# Substitutions in a minibinder against GemA

The target was the regulatory protein GemA from Bacteroidaceae.

Target sequence, possibly a single domain of the protein: MYHQHGLNEDTYRNMITGLTGGRTNSTKDLTIEEAKKLMDYISGKDESREYSLKRQRSAVLARLTKLGIDTTDWNRVNAFLEDSRIAGKPFYKLTYDELINLIAKLESIIKKGKYGKNNH

Starting binder sequence: PSPLQRRFRARFNFIRDSARRIAAEAGGNPSEAQSLMIAILVGMARDLIPDARKDPSLQEIAREAEALLREVEN

Computed backbone of the complex, before any changes:
Amino acid sequence: MYHQHGLNEDTYRNMITGLTGGRTNSTKDLTIEEAKKLMDYISGKDESREYSLKRQRSAVLARLTKLGIDTTDWNRVNAFLEDSRIAGKPFYKLTYDELINLIAKLESIIKKGKYGKNNH
Amino acid sequence: PSPLQRRFRARFNFIRDSARRIAAEAGGNPSEAQSLMIAILVGMARDLIPDARKDPSLQEIAREAEALLREVEN
């Protein structure tokens, strides 16, 4: 969504007003706890799509862990994935279909390298 | 670090970690909900920058916030 950066200010401004009981309508005045609550509320509205995509991302990360990549280090994760032989792009740019294909590719790499040998 | 530095650092770290997590979950095709959450986090980062720039001890955080905005907008 190319208009996600500030273009829907009335939408989240109204949500902030409701969340804070009229105290503010501005992201400037949100506490961290209020921001968490707002994001939880918004996330509940898109649960089914988020669940499906989150499931595929988790499957990719699990396989990266099996390959010895520290999945808490996004620089390491993205450096691995940006190799054109792997995915050619960072993790956050992978679509649902690309995640499906990547899972299969990673499983193949794991099986080939499982006996103490890495092919890439 | 001063109490002010800790407060700004905690707030920026929350913004950064949340935005990166949501972007990772989106995988290049964010839902309407994910786009709205990123817009809120971007707004919070933009609001942080002027206040951080007022204080010499917060300049590193200001630079990091500006870098995050460039990263998110790609």
């Amino acid at each position: 969504m190319y208009h996600q950066h500030g273009l829907n200010e009335d939408t989240y401004r109204n949500m902030i007003t409701g969340l804070t009981g009229g105290r503010t309508n501005s992201t400037k005045d949100l506490t961290i706890e209020e921001a968490k609550k707002l994001m939880d509320y918004i996330s509940g509205k898109d649960e089914s799509r988020e669940y499906s995509l989150k499931r595929q991302r988790s499957a990719v990360l699990a396989r990266l862990t099996k390959l010895g990549i520290d999945t808490t280090d996004w620089n390491r994760v993205n450096a691995f994935l940006e190799d054109s032989r792997i995915a050619g792009k960072p993790f956050y740019k992978l679509t649902y279909d690309e995640l499906i294909n990547l899972i299969a590719k990673l499983e193949s790499i794991i099986k080939k390298g499982k006996y103490g040998k890495n092919n890439h | 670090p001063s109490p002010l530095q800790r407060r700004f650092r905690a707030r920026f770290n929350f913004i950064r970690d949340s935005a990166r997590r949501i972007a990772a979950e989106a995988g290049g095709n964010p839902s309407e909900a994910q786009s709205l959450m990123i817009a809120i986090l971007v707004g919070m980062a933009r609001d942080l920058i002027p206040d951080a720039r007022k204080d010499p001890s917060l300049q590193e955080i200001a630079r990091e916030a500006e870098a995050l905005l460039r990263e998110v907008e790609n």

All structures and binding effects described here were predicted by computer, not measured in experiments.

## Helix 2 and the loop before it

The first variant carried S31->Q, in the binder's loop before helix 2, and was predicted to bind far worse than the starting design. The serine had formed a hydrogen bond with target D46, whereas the glutamine variant could not be placed reliably on the target. Glutamine can also donate a hydrogen bond, but its longer reach probably did not suit this spacing.

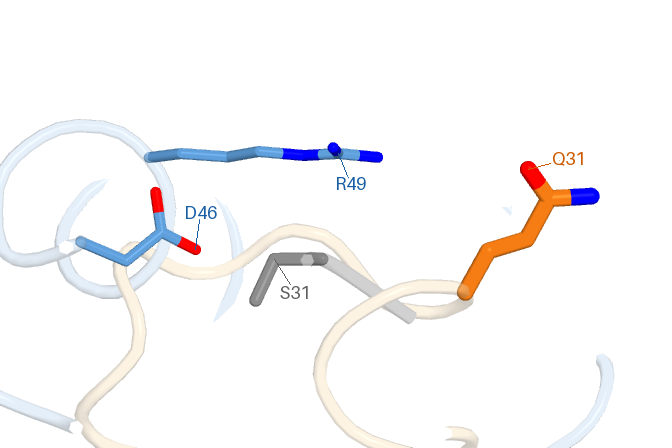
S31->Q laid onto the earlier pose near target D46 and R49, with the old side chain gray, the new one orange and target residues blue. Each close-up shows one of several predicted models, with close polar atoms joined by dashes; the description keeps to bonds found in a majority of the models.

With I40->R, in the binder's helix 2, predicted binding was greatly reduced. The isoleucine had rested against target Y12 and L38, and no convincing complex emerged with arginine. A long, charged side chain was probably costly to bury against this aromatic and aliphatic surface.

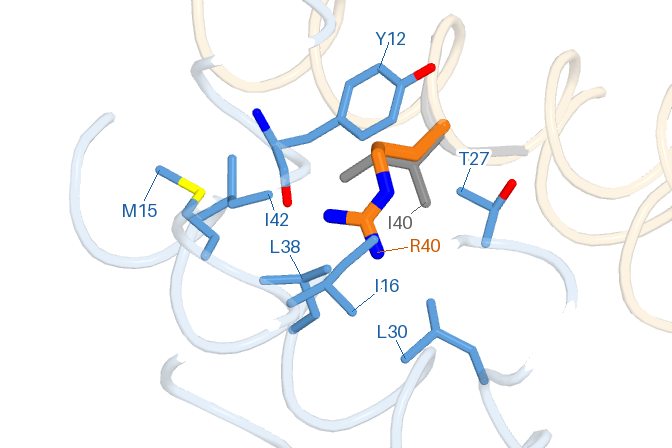
I40->R laid onto the earlier pose, among target residues including Y12, L38 and I42.

Further along helix 2, D47->E was far inferior by the score. The aspartate had hydrogen-bonded to target T27 and the backbone of K28, while also lying against K28. Glutamate kept the charge, yet left the binder's placement uncertain, suggesting that one extra methylene moved the carboxylate out of register with its partners.

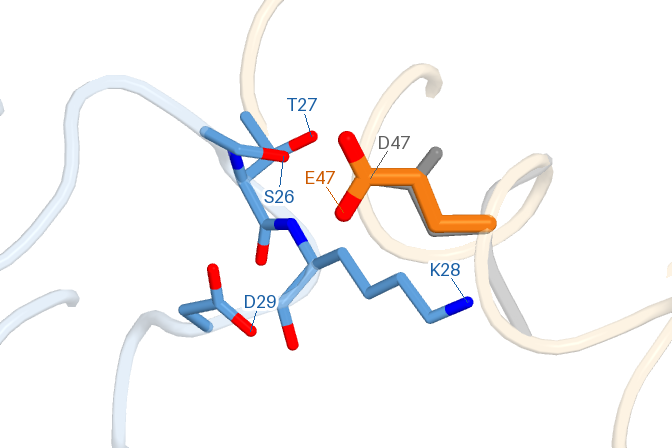
D47->E superimposed on the earlier pose beside target T27 and K28.

## Helices 1 and 2

The substitution A24->K, in the binder's helix 1, left predicted binding essentially unchanged. Neither alanine nor lysine kept a persistent contact with the target, although the binder shifted somewhat. Lysine seemed to be tolerated without adding anything, and the starting sequence remained the best design so far.

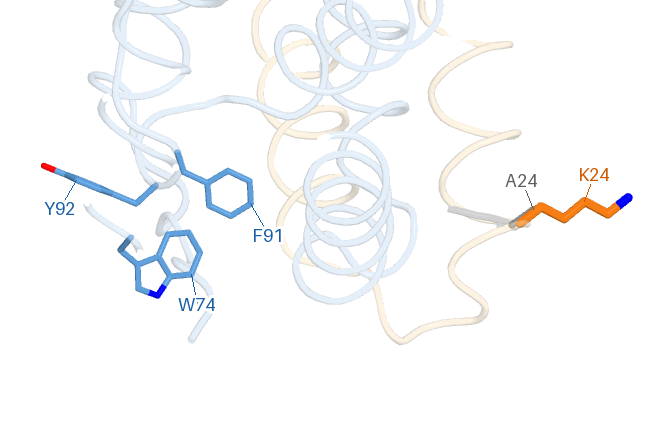
A24->K with target W74, F91 and Y92.

The helix 2 variant L36->A was predicted to bind much more weakly. Leucine had nestled among target Y12, M15 and I42, and with alanine there was no dependable binding arrangement. A lone methyl group presumably left too much of that hydrophobic patch uncovered.

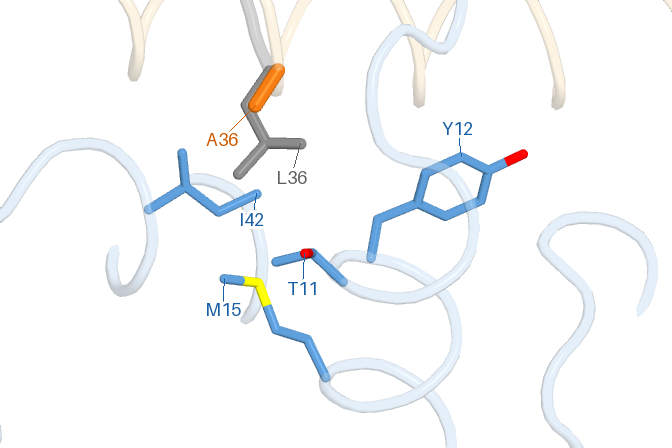
L36->A with target T11, Y12, M15 and I42.

Next came R46->M, also in the binder's helix 2, and predicted binding fell sharply. The arginine had made no lasting contact with the target, yet the methionine variant had no well-defined position on it. The contacts did not explain this result.

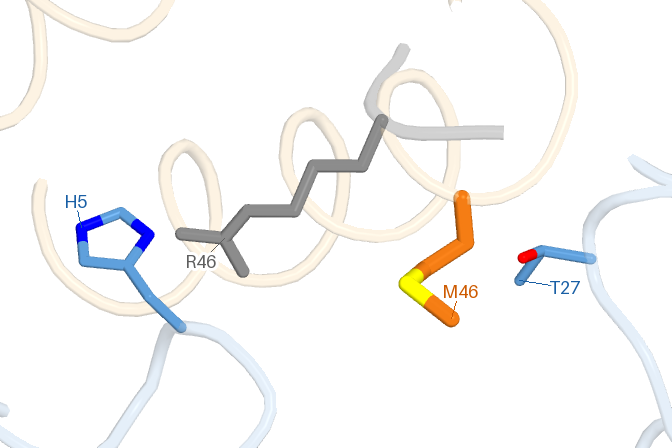
R46->M laid onto the earlier pose near target H5 and T27.

For L36->Y, predicted binding was about the same as for the starting design, which was retained. The binder sat differently, however: leucine had touched target Y12, M15 and I42, whereas tyrosine lay against target I32, A35, K36 and M39. The similar outcome was therefore no evidence that tyrosine could fit where leucine had been.

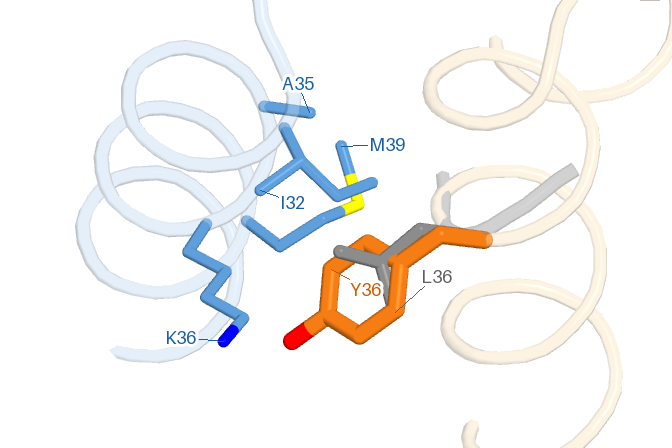
L36->Y with the old binder laid onto the new pose, beside target I32, A35, K36 and M39.

In helix 1, E25->D gave a variant that was predicted to bind worse. The glutamate had no consistent partner on the target, and with aspartate the complex became uncertain. No lost contact accounted for this, although aspartate's lower preference for helices may have unsettled the binder itself.

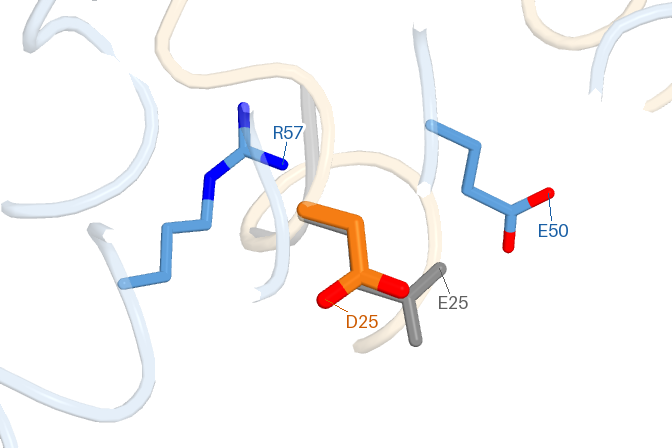
E25->D superimposed on the earlier pose, with target E50 and R57.

## The hydrophobic center

With I40->V in helix 2, predicted binding was improved. Valine kept the isoleucine's contacts with target Y12 and L38 and also reached M39. The binder shifted, bringing its L36 against target N8 and its V72 against target Y2. Removing one carbon while keeping a branched, nonpolar side chain may have let the helix settle more snugly. This became the best design so far, and later variants carried V40.

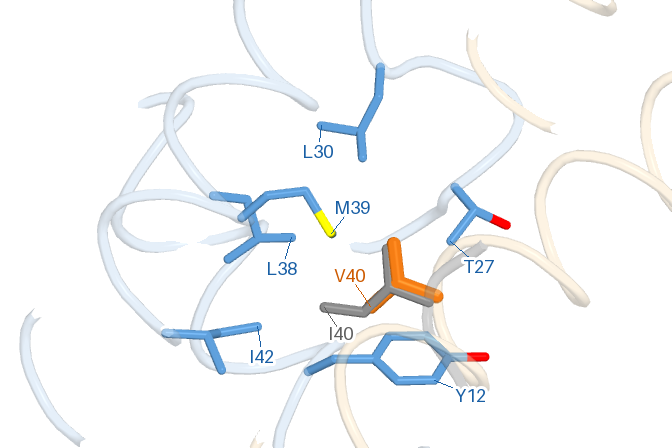
I40->V among target residues including Y12, L38 and M39.

On that background, L36->V was predicted to bind far more weakly. The binder's leucine had by then been touching target N8, T11, Y12, M15 and I42, and the valine variant found no reliable seat. Valine is shorter and branches closer to the backbone, so it probably could not span the same patch.

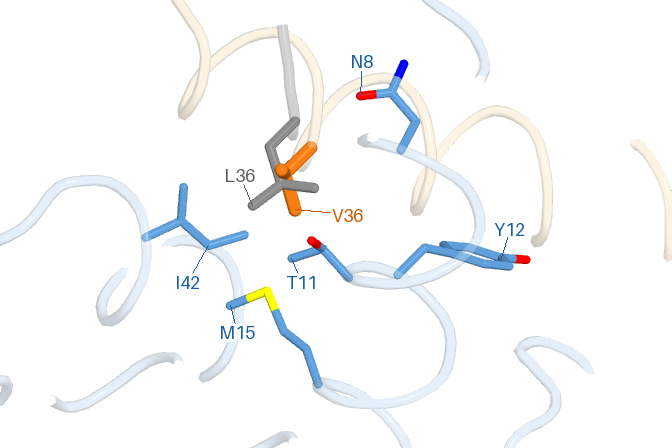
L36->V with target N8, T11, Y12, M15 and I42.

The helix 1 substitution F14->Q was inferior by the score. The phenyl ring had covered target I32, A35 and K36, whereas glutamine touched target G6 in a different binding arrangement. Replacing a broad nonpolar ring with a polar amide appeared to remove an anchor for the original orientation.

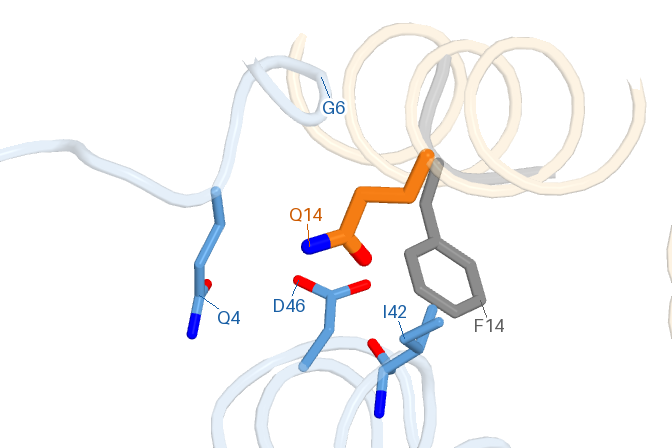
F14->Q with the old binder laid onto the new pose, near target Q4, G6, I42 and D46.

## The edges of the interface

Near the binder's C terminus in helix 3, E73->R made no appreciable difference to predicted binding. Glutamate had only grazed target M1, and arginine found no regular partner. Elsewhere, binder M37 gained a contact with target S43, while binder P30 and I38 lost theirs with target Y2. The charge at this position seemed to matter little, and the substitution was not kept.

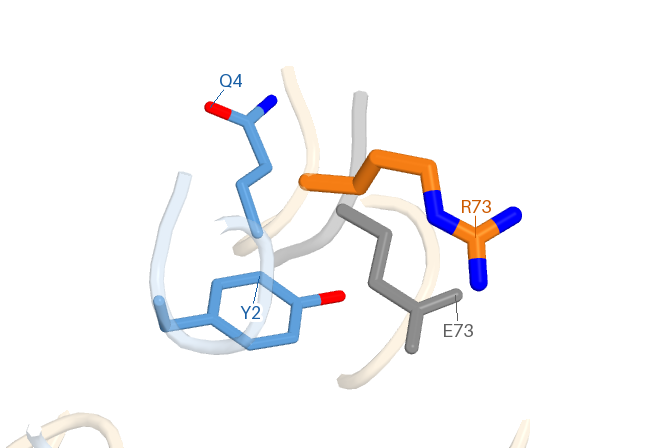
E73->R near target Y2 and Q4.

Predicted binding was reduced by D47->N in helix 2. Asparagine still hydrogen-bonded to target T27 and leaned on K28, but the bond to the K28 backbone was gone, perhaps because an amide is a poorer acceptor than a carboxylate. Binder F14 and M37 gained contacts with target M39 and S43, respectively, while binder V40 lost target M39 and binder V72 lost target Y2.

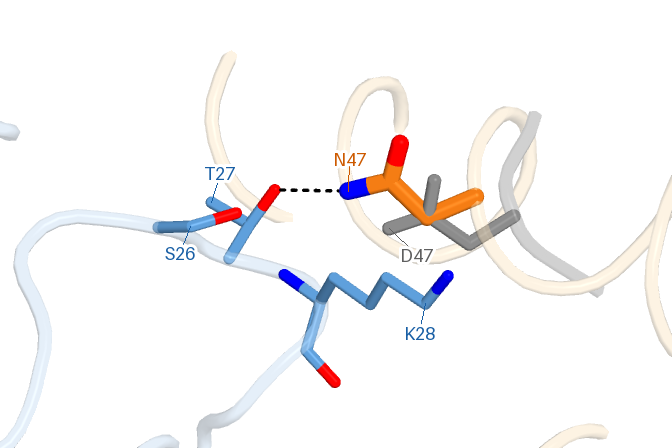
D47->N beside target S26, T27 and K28.

At the same position, D47->T was predicted to bind much worse than the best design so far. Threonine held none of the aspartate's contacts with target T27 and K28, and the binder adopted a different orientation. Together with the glutamate and asparagine variants, this suggested that the site needed both the length and the carboxylate of aspartate.

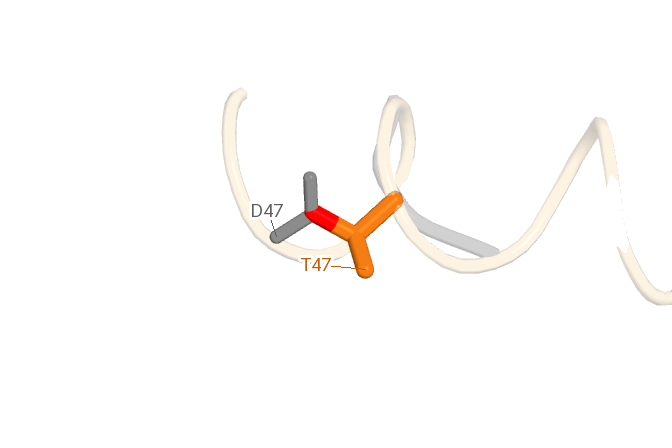
D47->T with the old binder laid onto the new pose and no target residue near enough to be drawn.

At the start of the binder's helix 2, E32->P was superior by the score. Glutamate had made no sustained contact, whereas proline rested on target M1. Binder M37 also picked up target S43, while binder I38 and V72 parted from target Y2. Proline often suits the first turn of a helix, so a stiffer backbone may have contributed alongside the new packing. The best design so far now carried I40->V + E32->P.

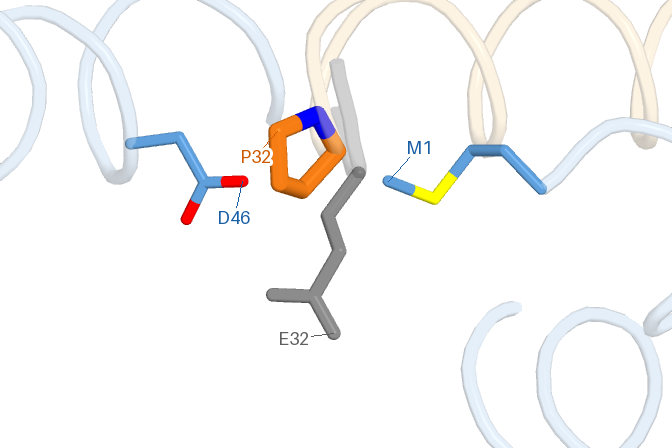
E32->P with target M1 and D46.

## Around target Y12 and T27

When V40->R was made in that design, predicted binding was severely reduced. The binder's valine had sat against target Y12, L38 and M39, and arginine again yielded no trustworthy complex. The same result on two backgrounds suggested that this nonpolar site could not accommodate arginine's bulk, its charge, or both.

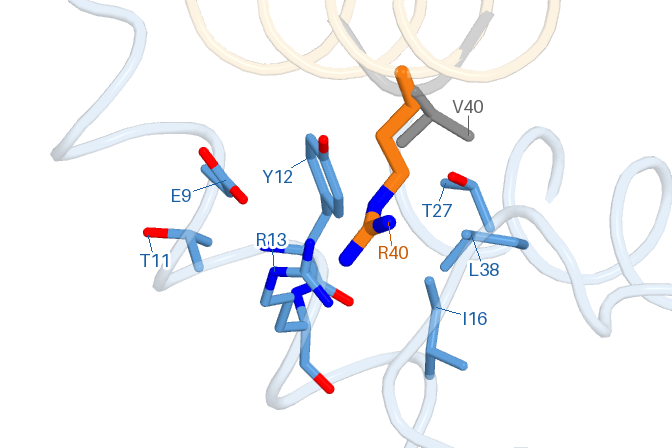
V40->R laid onto the earlier pose, among target residues including Y12, T27 and L38.

The variant R11->H, in the binder's helix 1, was predicted to bind far worse. Arginine had hydrogen-bonded to the backbone of target T27 and L30, and with histidine the binding arrangement was poorly determined. A guanidinium group on a long side chain can donate to neighboring carbonyls at once, which the shorter, mostly neutral histidine probably could not match.

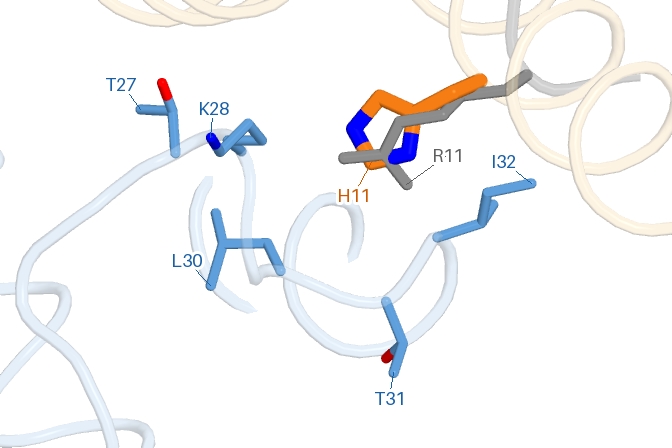
R11->H with target T27, K28, L30, T31 and I32.

With G43->A in helix 2, the binder was predicted to bind more tightly. Glycine had only brushed target Y12 and T27, whereas alanine made a definite contact with T27. The added methyl group probably filled a small gap, and alanine's stronger preference for helices may also have helped. A43 joined P32 and V40 in the best design so far.

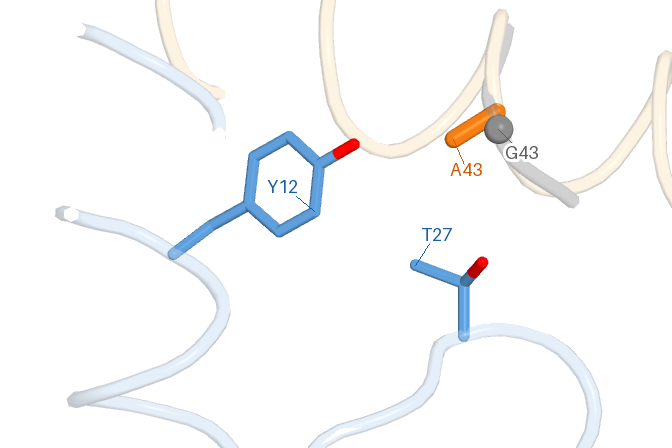
G43->A beside target Y12 and T27.

Two turns earlier in that helix, L36->F was far inferior by the score. Phenylalanine touched the same target residues as leucine, namely N8, T11, Y12, M15 and I42, but binder A43 lost its contact with target T27. The larger ring may have propped the helix away from the target, keeping its own neighbors at the expense of the fit further along.

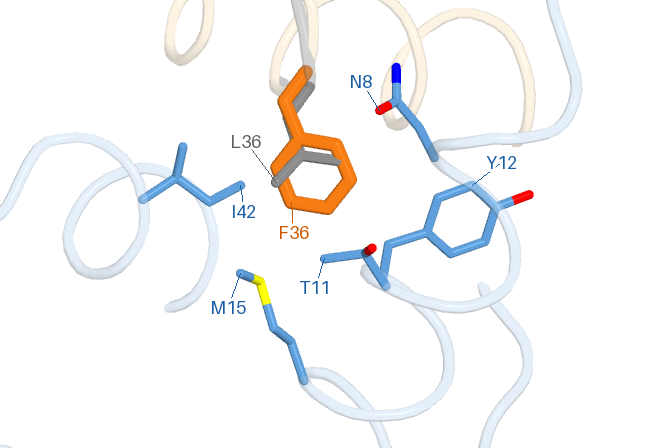
L36->F with target N8, T11, Y12, M15 and I42.

## The whole interface

The best design overall carried E32->P + I40->V + G43->A. It was predicted to bind far better than the starting design, and its interface was modelled with confidence.

Final binder sequence: PSPLQRRFRARFNFIRDSARRIAAEAGGNPSPAQSLMIAVLVAMARDLIPDARKDPSLQEIAREAEALLREVEN

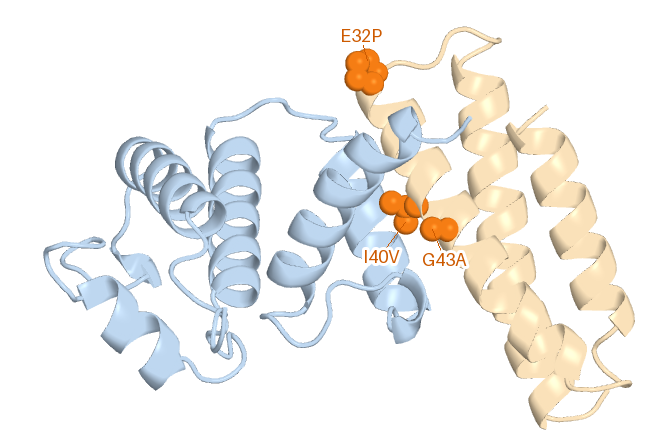
The final complex, with the target pale blue, the binder pale orange and side chains that differ from the start shown as orange spheres.

The predictions favored a closely fitted hydrophobic face on the binder's helix 2. There, A33, L36, M37, A39, V40, L41, A43 and M44 covered a target surface built around Y12, T27, L38, M39 and I42. From helix 1, binder F14 extended this face over target I32, A35 and K36, where its aromatic ring was preferred to glutamine.

Within that face, the preferred size depended on the position. Binder position 36 favored leucine: alanine, valine and phenylalanine all greatly reduced predicted binding, and tyrosine matched it only in another binding arrangement. Position 40 favored valine over isoleucine, and position 43 favored alanine over glycine. At the start of the helix, position 32 favored proline over glutamate.

The polar contacts clustered around target T27 and K28. Binder R11 reached the backbone of target T27 and L30, and binder D47 bonded to target T27 and the K28 backbone. The predictions favored a long hydrogen-bond donor at the former position and a short carboxylate at the latter. Binder D51 added a salt bridge to target K28, although it was never varied.

New positive charges at binder positions 24 and 73 brought no predicted gain. The models also favored keeping binder E25, S31 and R46 over the replacements tried, even though none was among the main contacts of the final complex. At the interface itself, they argued against arginine in the hydrophobic center, against shrinking or enlarging L36 within its patch, and against disturbing R11 or D47, even with substitutions that looked conservative.